# Mutating a helical minibinder against a Bacillales thioredoxin family protein

Target, a thioredoxin family protein from Bacillales (possibly one domain of it): MNEWTKEQFLKRLEKGDSGTLYLYTPLCGTCKVAGKMVEVLHEMFPKLSMGKADVNYLPDLAGKFQIESVPCLLLFKNGEVIEKIYAFYSVPFLYEKLTSL

Starting binder, 67 residues: SSSAENRELKERLKEIMERLRNGDPDLFESFKSIFADEDGEEDDEEIRALVLEFLEELLEYMEEQEQ

Modelled complex:
């Protein structure tokens, strides 16, 4: 998955894209496993817009979407953020979330 | 999702798994860049096994949904 800036993410929402933004920090131990789950699913959904970002570089976005912790997966559909996921659980769980986009 | 969409996704998953098992270098390098630790010294077979474990869990789930 590509690293996104705030501007790149907001442009995808403006275009009406559907997909995910994976939010992490480098010091987050659980983010390593969570990120791998999302990367596996990235290969399954080539039509979704999927990116990642270190939340430390996105303070305005973290405030706007009320990001309380990492790892966090933002789901967006037709240009709108519709869900925040903090508990990733398993690849099958995330798979089902992505099929709804 | 529709039955046709689920069937297409299952076929894609099986194709990805087959390419990984056969040593497809482009696909493996994509996963290696994400699964490798900061040291970059992991055994390629350990990385391949971890990726396949995630994909096998998903395939098992999808097959259970058909029953």
């Amino acid at each position: 998955m590509n690293e996104w800036t705030k501007e790149q993410f907001l442009k995808r929402l403006e275009k009406g894209d559907s997909g995910t933004l994976y939010l992490y920090t480098p010091l987050c131990g659980t983010c390593k496993v969570a990120g791998k789950m999302v990367e596996v699913l990235h290969e399954m959904f080539p039509k979704l817009s999927m990116g990642k970002a270190d939340v430390n570089y996105l303070p305005d976005l973290a405030g706007k979407f009320q990001i309380e912790s990492v790892p966090c997966l933002l789901l967006f559909k037709n240009g709108e953020v519709i869900e925040k996921i903090y508990a990733f659980y398993s690849v099958p769980f995330l798979y089902e979330k992505l099929t709804s986009l | 999702s529709s039955s046709a969409e689920n069937r297409e996704l299952k076929e894609r998953l099986k194709e990805i798994m087959e390419r990984l098992r056969n040593g497809d270098p482009d696909l493996f390098e994509s996963f290696k860049s994400i699964f490798a630790d900061e040291d970059g010294e992991e055994d390629d077979e350990e990385i391949r096994a971890l990726v396949l474990e995630f994909l096998e869990e998903l395939l098992e789930y999808m097959e259970e949904q058909e029953q």

The site lay mainly on two helical stretches of the target. One presented hydrophobic Val40 and Met44 among charged Lys36, Glu39 and Glu43, followed by Phe45 and Pro46 in a loop. The other carried Val91, Pro92, Tyr95, Glu96 and Thr99. The binder met this surface with three helices, and each step mutated the best design so far. All structures and effects on binding came from a prediction model, so they are plausible estimates rather than measurements.

Step 1. F54R, in binder helix 3, came out behind in the prediction. Phe54 had rested against target Lys36, Val40 and Val91, whereas arginine found no stable partner. A positive charge was probably ill suited to a spot lined by valines and a lysine.

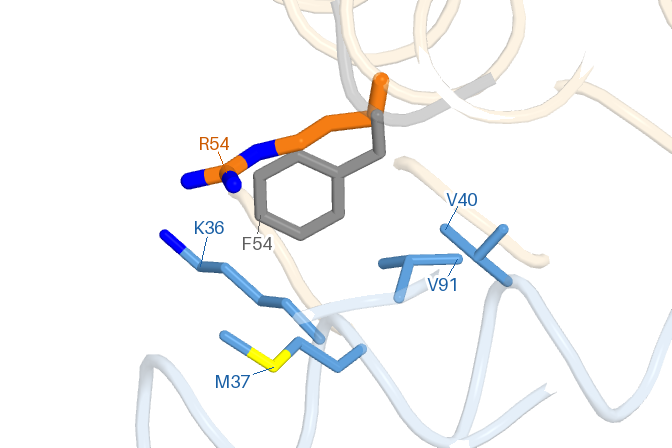
F54R near target Lys36, Met37, Val40 and Val91, with the old side chain gray, the new one orange and target residues blue. In every panel, a dashed line is a polar contact in that particular model; a bond that most other predictions lack is treated as absent in the text.

Step 2. L13Q, in helix 1, made the design less likely to bind, by the model. Glutamine gave up the leucine's contact with target Met44, the binder shifted, and its Arg12 lost a hydrogen bond to the backbone of target Glu43. The methionine seemed to need a nonpolar neighbour.

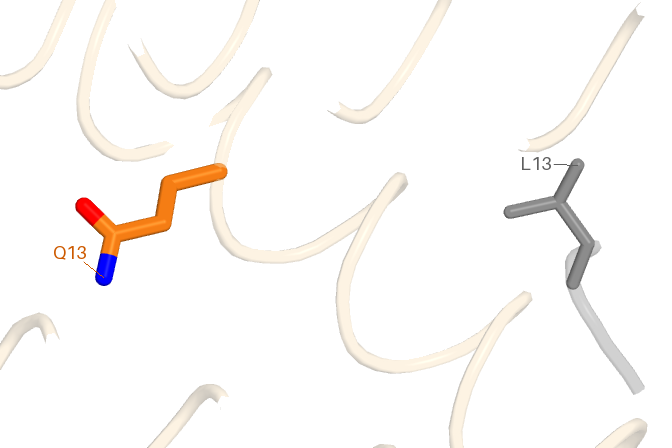
L13Q, with the old binder laid onto the new pose.

Step 3. With I34V, in helix 2, the modelled interface improved greatly. Isoleucine had touched target Glu39; valine kept that contact and added Lys36. Trimming one carbon may have let the helix settle more snugly against the target. The mutation was carried forward.

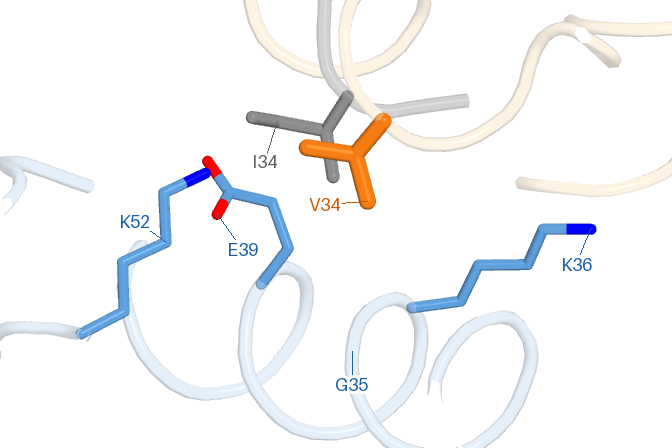
I34V beside target Gly35, Lys36, Glu39 and Lys52.

Step 4. Y61K, in helix 3, left the prediction about level and was not kept. Tyrosine had touched target Pro92 and hydrogen-bonded to Glu96, while lysine held neither. The binder moved, and its Leu9 traded target Phe45 for Val91 and Pro92, perhaps offsetting the loss.

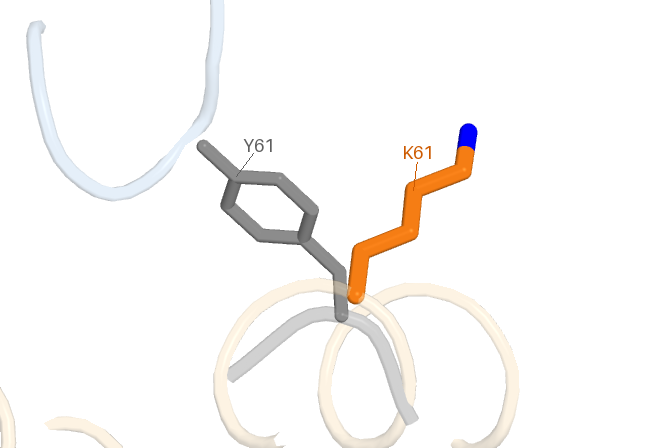
Y61K, with the old binder superimposed on the new pose.

Step 5. F35W, in helix 2, fell far behind the best design so far in the prediction. Phenylalanine had reached target Lys36 and Val40, but tryptophan kept only Lys36, and binder Phe54 parted from target Met37. The larger ring probably fitted poorly at the edge of the hydrophobic patch.

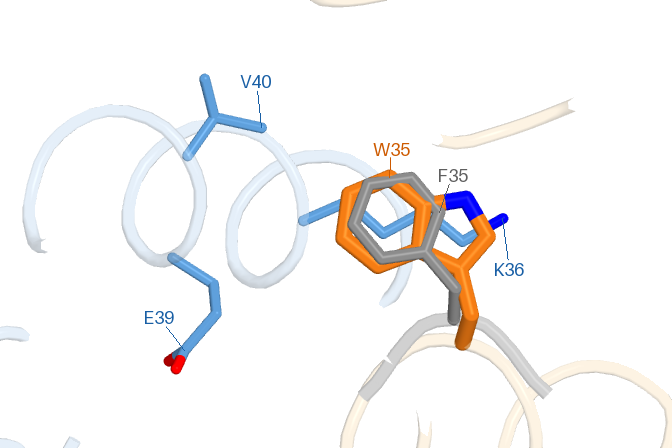
F35W with target Lys36, Glu39 and Val40.

Step 6. F31L, also in helix 2, made binding far less likely, by the model. The ring had spanned target Glu39, Val40 and Glu43, whereas leucine reached only Glu39. Being hydrophobic was apparently not enough without the reach and flat face of phenylalanine.

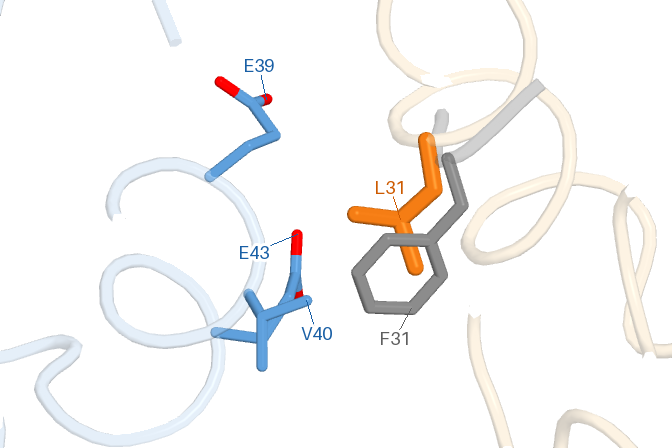
F31L with target Glu39, Val40 and Glu43.

Step 7. After E57R, in helix 3, the modelled interface deteriorated. Glutamate had leaned on target Pro92, but arginine made no lasting contact. The binder repositioned, taking its Phe35 off target Val40 and bringing its Glu5 near the like charge of target Glu96. A new hydrogen bond from Glu5 to target Thr99 seemed too little compensation.

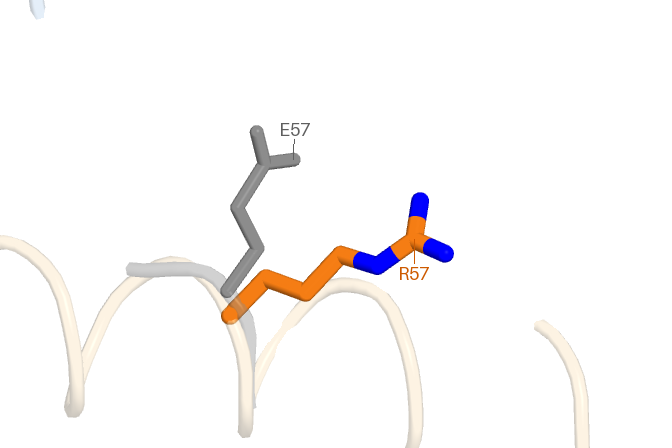
E57R, with the old binder overlaid on the new pose.

Step 8. L27F, in helix 2, came out behind in the prediction. Leucine had sat against target Glu43, which phenylalanine only grazed. Binder Ile16 lost target Met44, and binder Val34 lost target Lys36. These losses may have outweighed the gains, among them a salt bridge from binder Glu42 to that lysine.

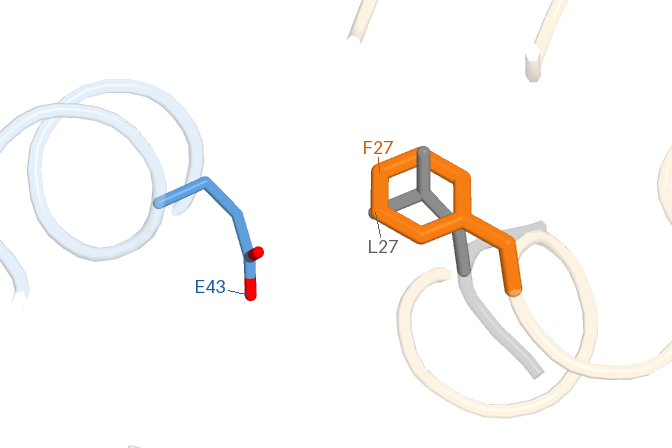
L27F next to target Glu43.

Step 9. R12V, in helix 1, caused the modelled interface to deteriorate sharply. Arginine had hydrogen-bonded to the backbone of target Glu43 while lying along Met44 and Pro46. Valine retained only Met44, and the binder shifted, suggesting that the long side chain and its polar tip had helped hold the helix in place.

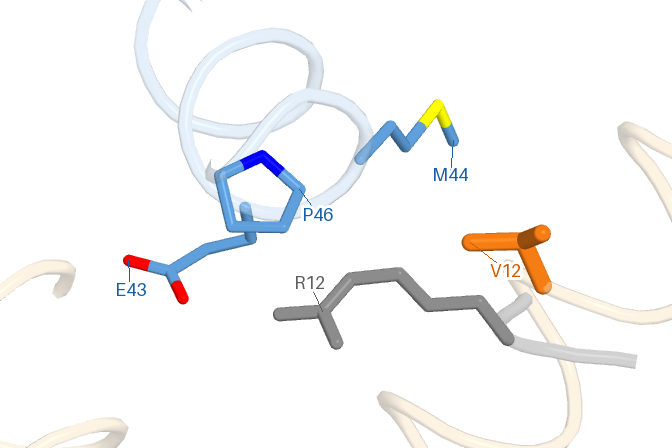
R12V with target Glu43, Met44 and Pro46.

Step 10. I16R, in helix 1, was about as likely to bind as the best design so far, by the model, and was set aside. Isoleucine had touched target Glu43 and Met44; arginine formed a salt bridge with the first but left the second. The gain and loss appeared to cancel.

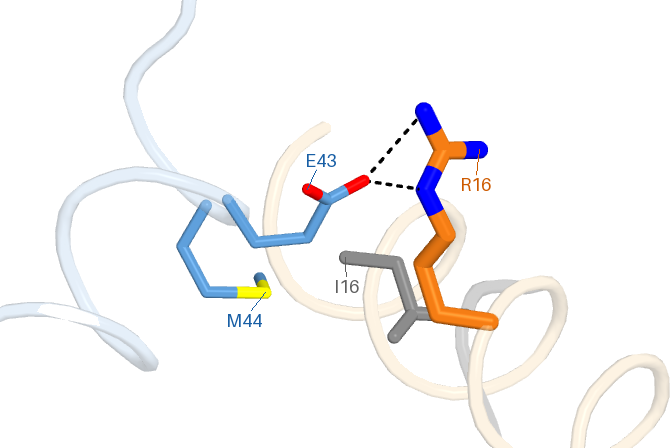
I16R beside target Glu43 and Met44.

Step 11. L55W/L58W/Y61R, all in helix 3, finished far behind in the prediction. Binder Trp55 added target Lys36 and Val91 to the leucine's contact with Val40. Binder Trp58 kept target Val91 but exchanged Met44 and Tyr95 for Ser90, while Arg61 lost the tyrosine's hold on target Pro92 and Glu96. The hydrogen bond from binder Arg12 also disappeared. Crowding was a plausible cause, though no single mutation could be blamed.

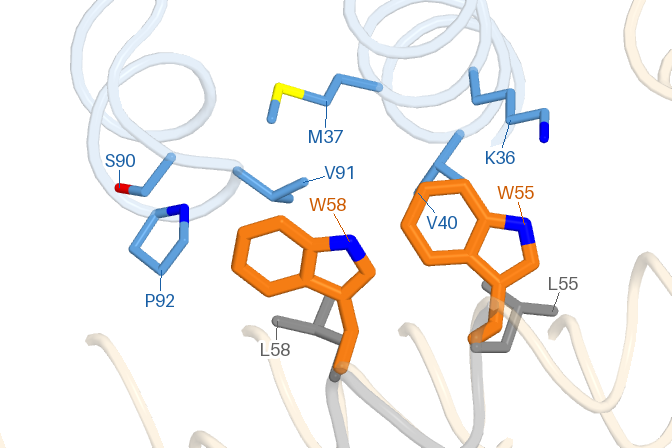
L55W/L58W with target Lys36, Val40, Ser90 and Val91, the old binder laid onto the new pose.

Step 12. R12F left the design much less likely to bind, by the model. Phenylalanine touched target Glu43 and Met44 but missed Pro46 and could not donate the arginine's hydrogen bond. The binder moved, and its Leu9, Leu13 and Ile16 all lost some packing. As with valine, a nonpolar side chain seemed a poor substitute.

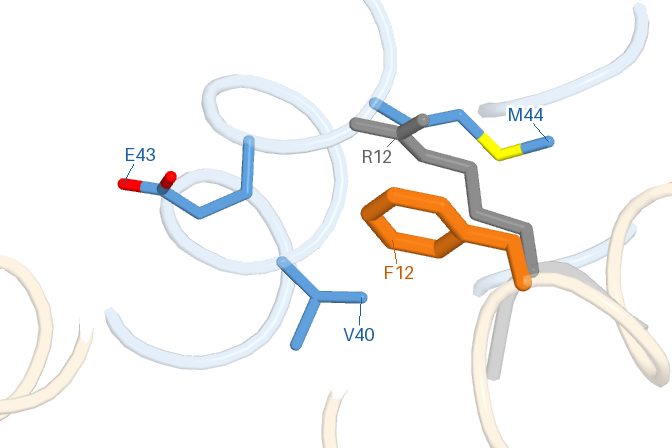
R12F with target Val40, Glu43 and Met44, the old binder laid onto the new pose.

Step 13. S30H, in helix 2, made little difference to the prediction and was not adopted. Serine had only brushed target Glu39 and Glu43, while histidine hydrogen-bonded to both. Binder Ile16 lost target Met44, however, and hydrogen bonds at an exposed edge may add little because they compete with water.

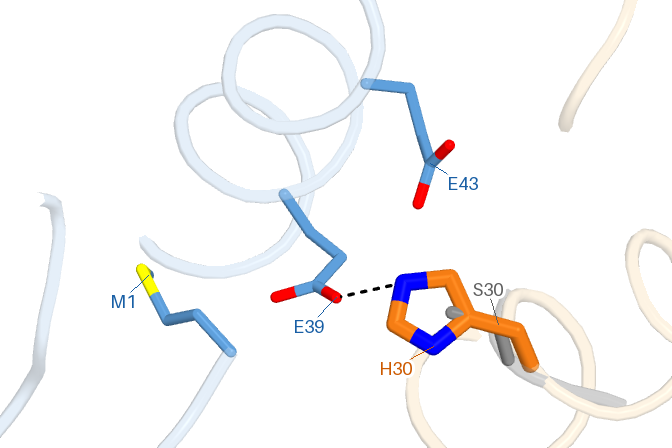
S30H with target Met1, Glu39 and Glu43.

Step 14. S30R came out ahead in the prediction. Where serine had hardly reached the target, arginine formed a salt bridge with Glu43. Unlike I16R, it supplied this pairing without giving up a hydrophobic contact, which probably explained the difference. It joined I34V in the best design so far.

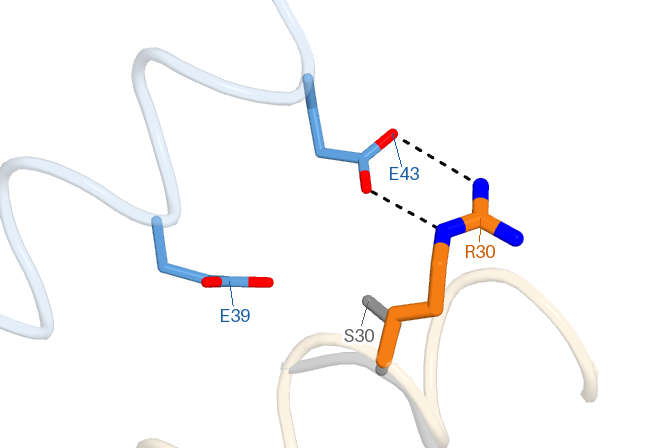
S30R with target Glu39 and Glu43.

Step 15. L13E made the design far less likely to bind, by the model. Leucine had lain against target Met44, but the variant could not be placed reliably, so its contacts were unknown. Together with L13Q, this suggested that polarity was costly here and a negative charge more so.

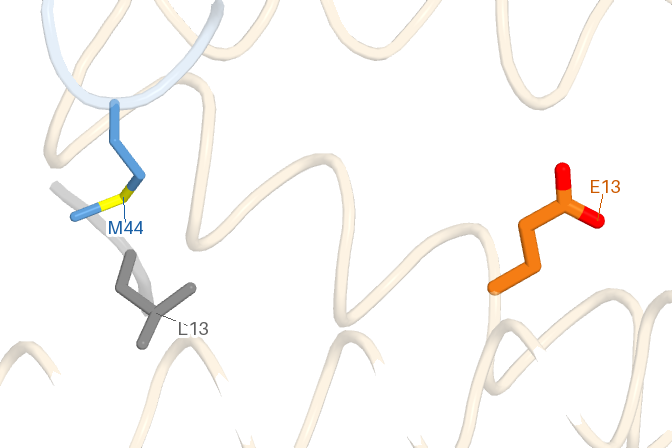
L13E near target Met44, with the variant laid onto the earlier design's pose.

Step 16. With F31H, the modelled interface deteriorated badly. Histidine left target Val40 and Glu43 and hydrogen-bonded to Glu39 and the backbone of Met1. The binder changed position, pulling its Val34 and Phe35 off target Lys36. A smaller, polar ring apparently could not reproduce the packing of phenylalanine.

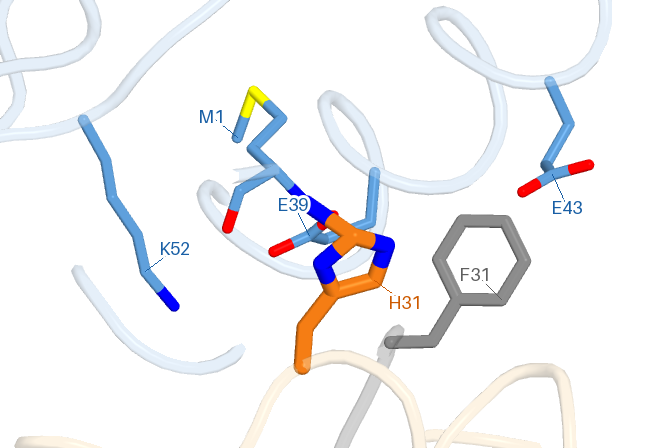
F31H with target Met1, Glu39, Glu43 and Lys52, the old binder laid onto the new pose.

Step 17. S1P/N6R/E29A improved the modelled interface, and all three mutations were carried forward. At the binder's N-terminus, proline settled on target Thr99, where serine had had no stable contact. In helix 1, Asn6 had skimmed target Tyr95, whereas arginine formed a salt bridge with Glu96. Position 29, in helix 2, had no steady partner before or after. The charge pairing was a plausible contributor, but no mutation was tested alone.

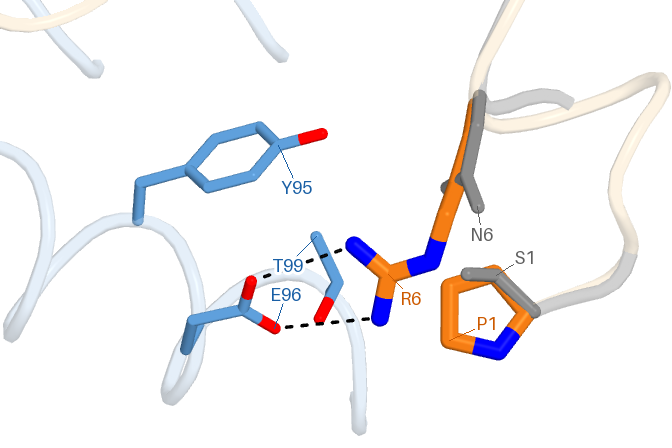
S1P/N6R with target Tyr95, Glu96 and Thr99.

Step 18. M62Q, in helix 3, came out roughly even in the prediction and was not retained. Glutamine touched target Tyr95 as methionine had and added a hydrogen bond to it, which perhaps only repaid the loss of nonpolar surface.

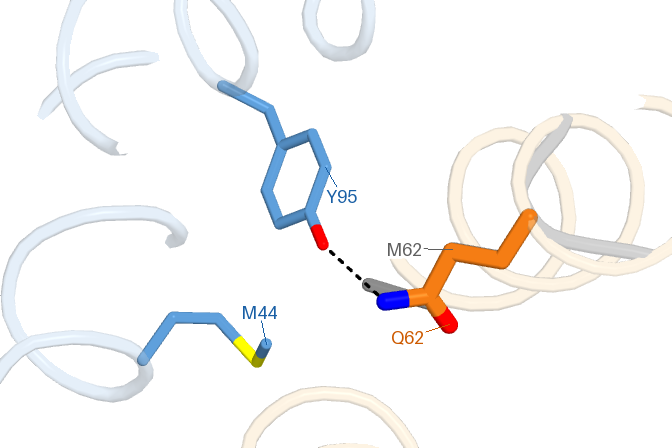
M62Q beside target Met44 and Tyr95.

Step 19. R6E/F31L/F35R was less likely to bind, by the model. Binder Glu6 lost the salt bridge to target Glu96, binder Leu31 again kept only target Glu39, and binder Arg35 left target Lys36 and Val40 for Tyr24 and Pro26. New salt bridges, from binder Arg19 and Glu42 to target Glu43 and Lys36 respectively, may have softened the loss. The three mutations' effects could not be separated.

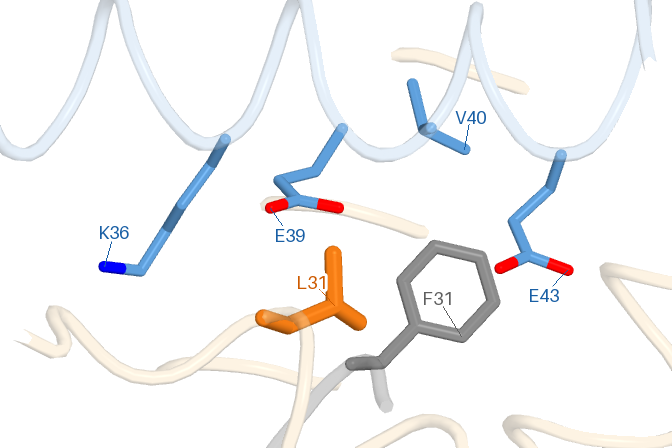
F31L with target Lys36, Glu39, Val40 and Glu43.

The best design overall came from step 17 and carried S1P/N6R/E29A/S30R/I34V. It came out far ahead of the start in the prediction, with a confidently modelled interface.

Final binder: PSSAERRELKERLKEIMERLRNGDPDLFARFKSVFADEDGEEDDEEIRALVLEFLEELLEYMEEQEQ

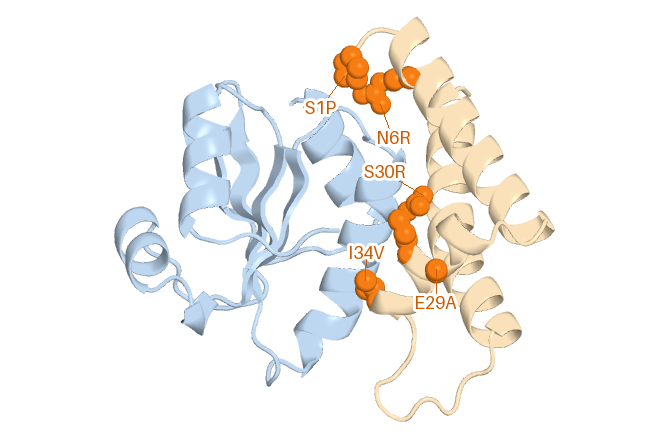
The final complex, with the target pale blue, the binder pale orange and side chains that differ from the start as orange spheres.

The predictions favored a binder that covered target Val40, Met44, Val91 and Tyr95 with closely fitting hydrophobic side chains. On the binder, these were Leu9, Leu13 and Ile16 in helix 1, Phe31 and Phe35 in helix 2, and Phe54, Leu55 and Leu58 in helix 3. Phenylalanine outperformed the alternatives tried at positions 31 and 35, and position 34 did much better with valine than with isoleucine.

Around that patch, the predictions favored arginines on the binder: Arg12 to hydrogen-bond to the backbone of target Glu43, Arg30 to pair with its side chain, and possibly Arg6 to pair with target Glu96. Binder positions 16, 61 and 62 each tolerated a polar or charged replacement without benefit. The changes to avoid, by the model, were polar or charged side chains at positions 13, 31 and 54, nonpolar ones at 12, arginine at 57, and extra bulk at 27, 35 and perhaps 55 and 58. New polar contacts appeared most useful when they left the existing hydrophobic packing largely intact.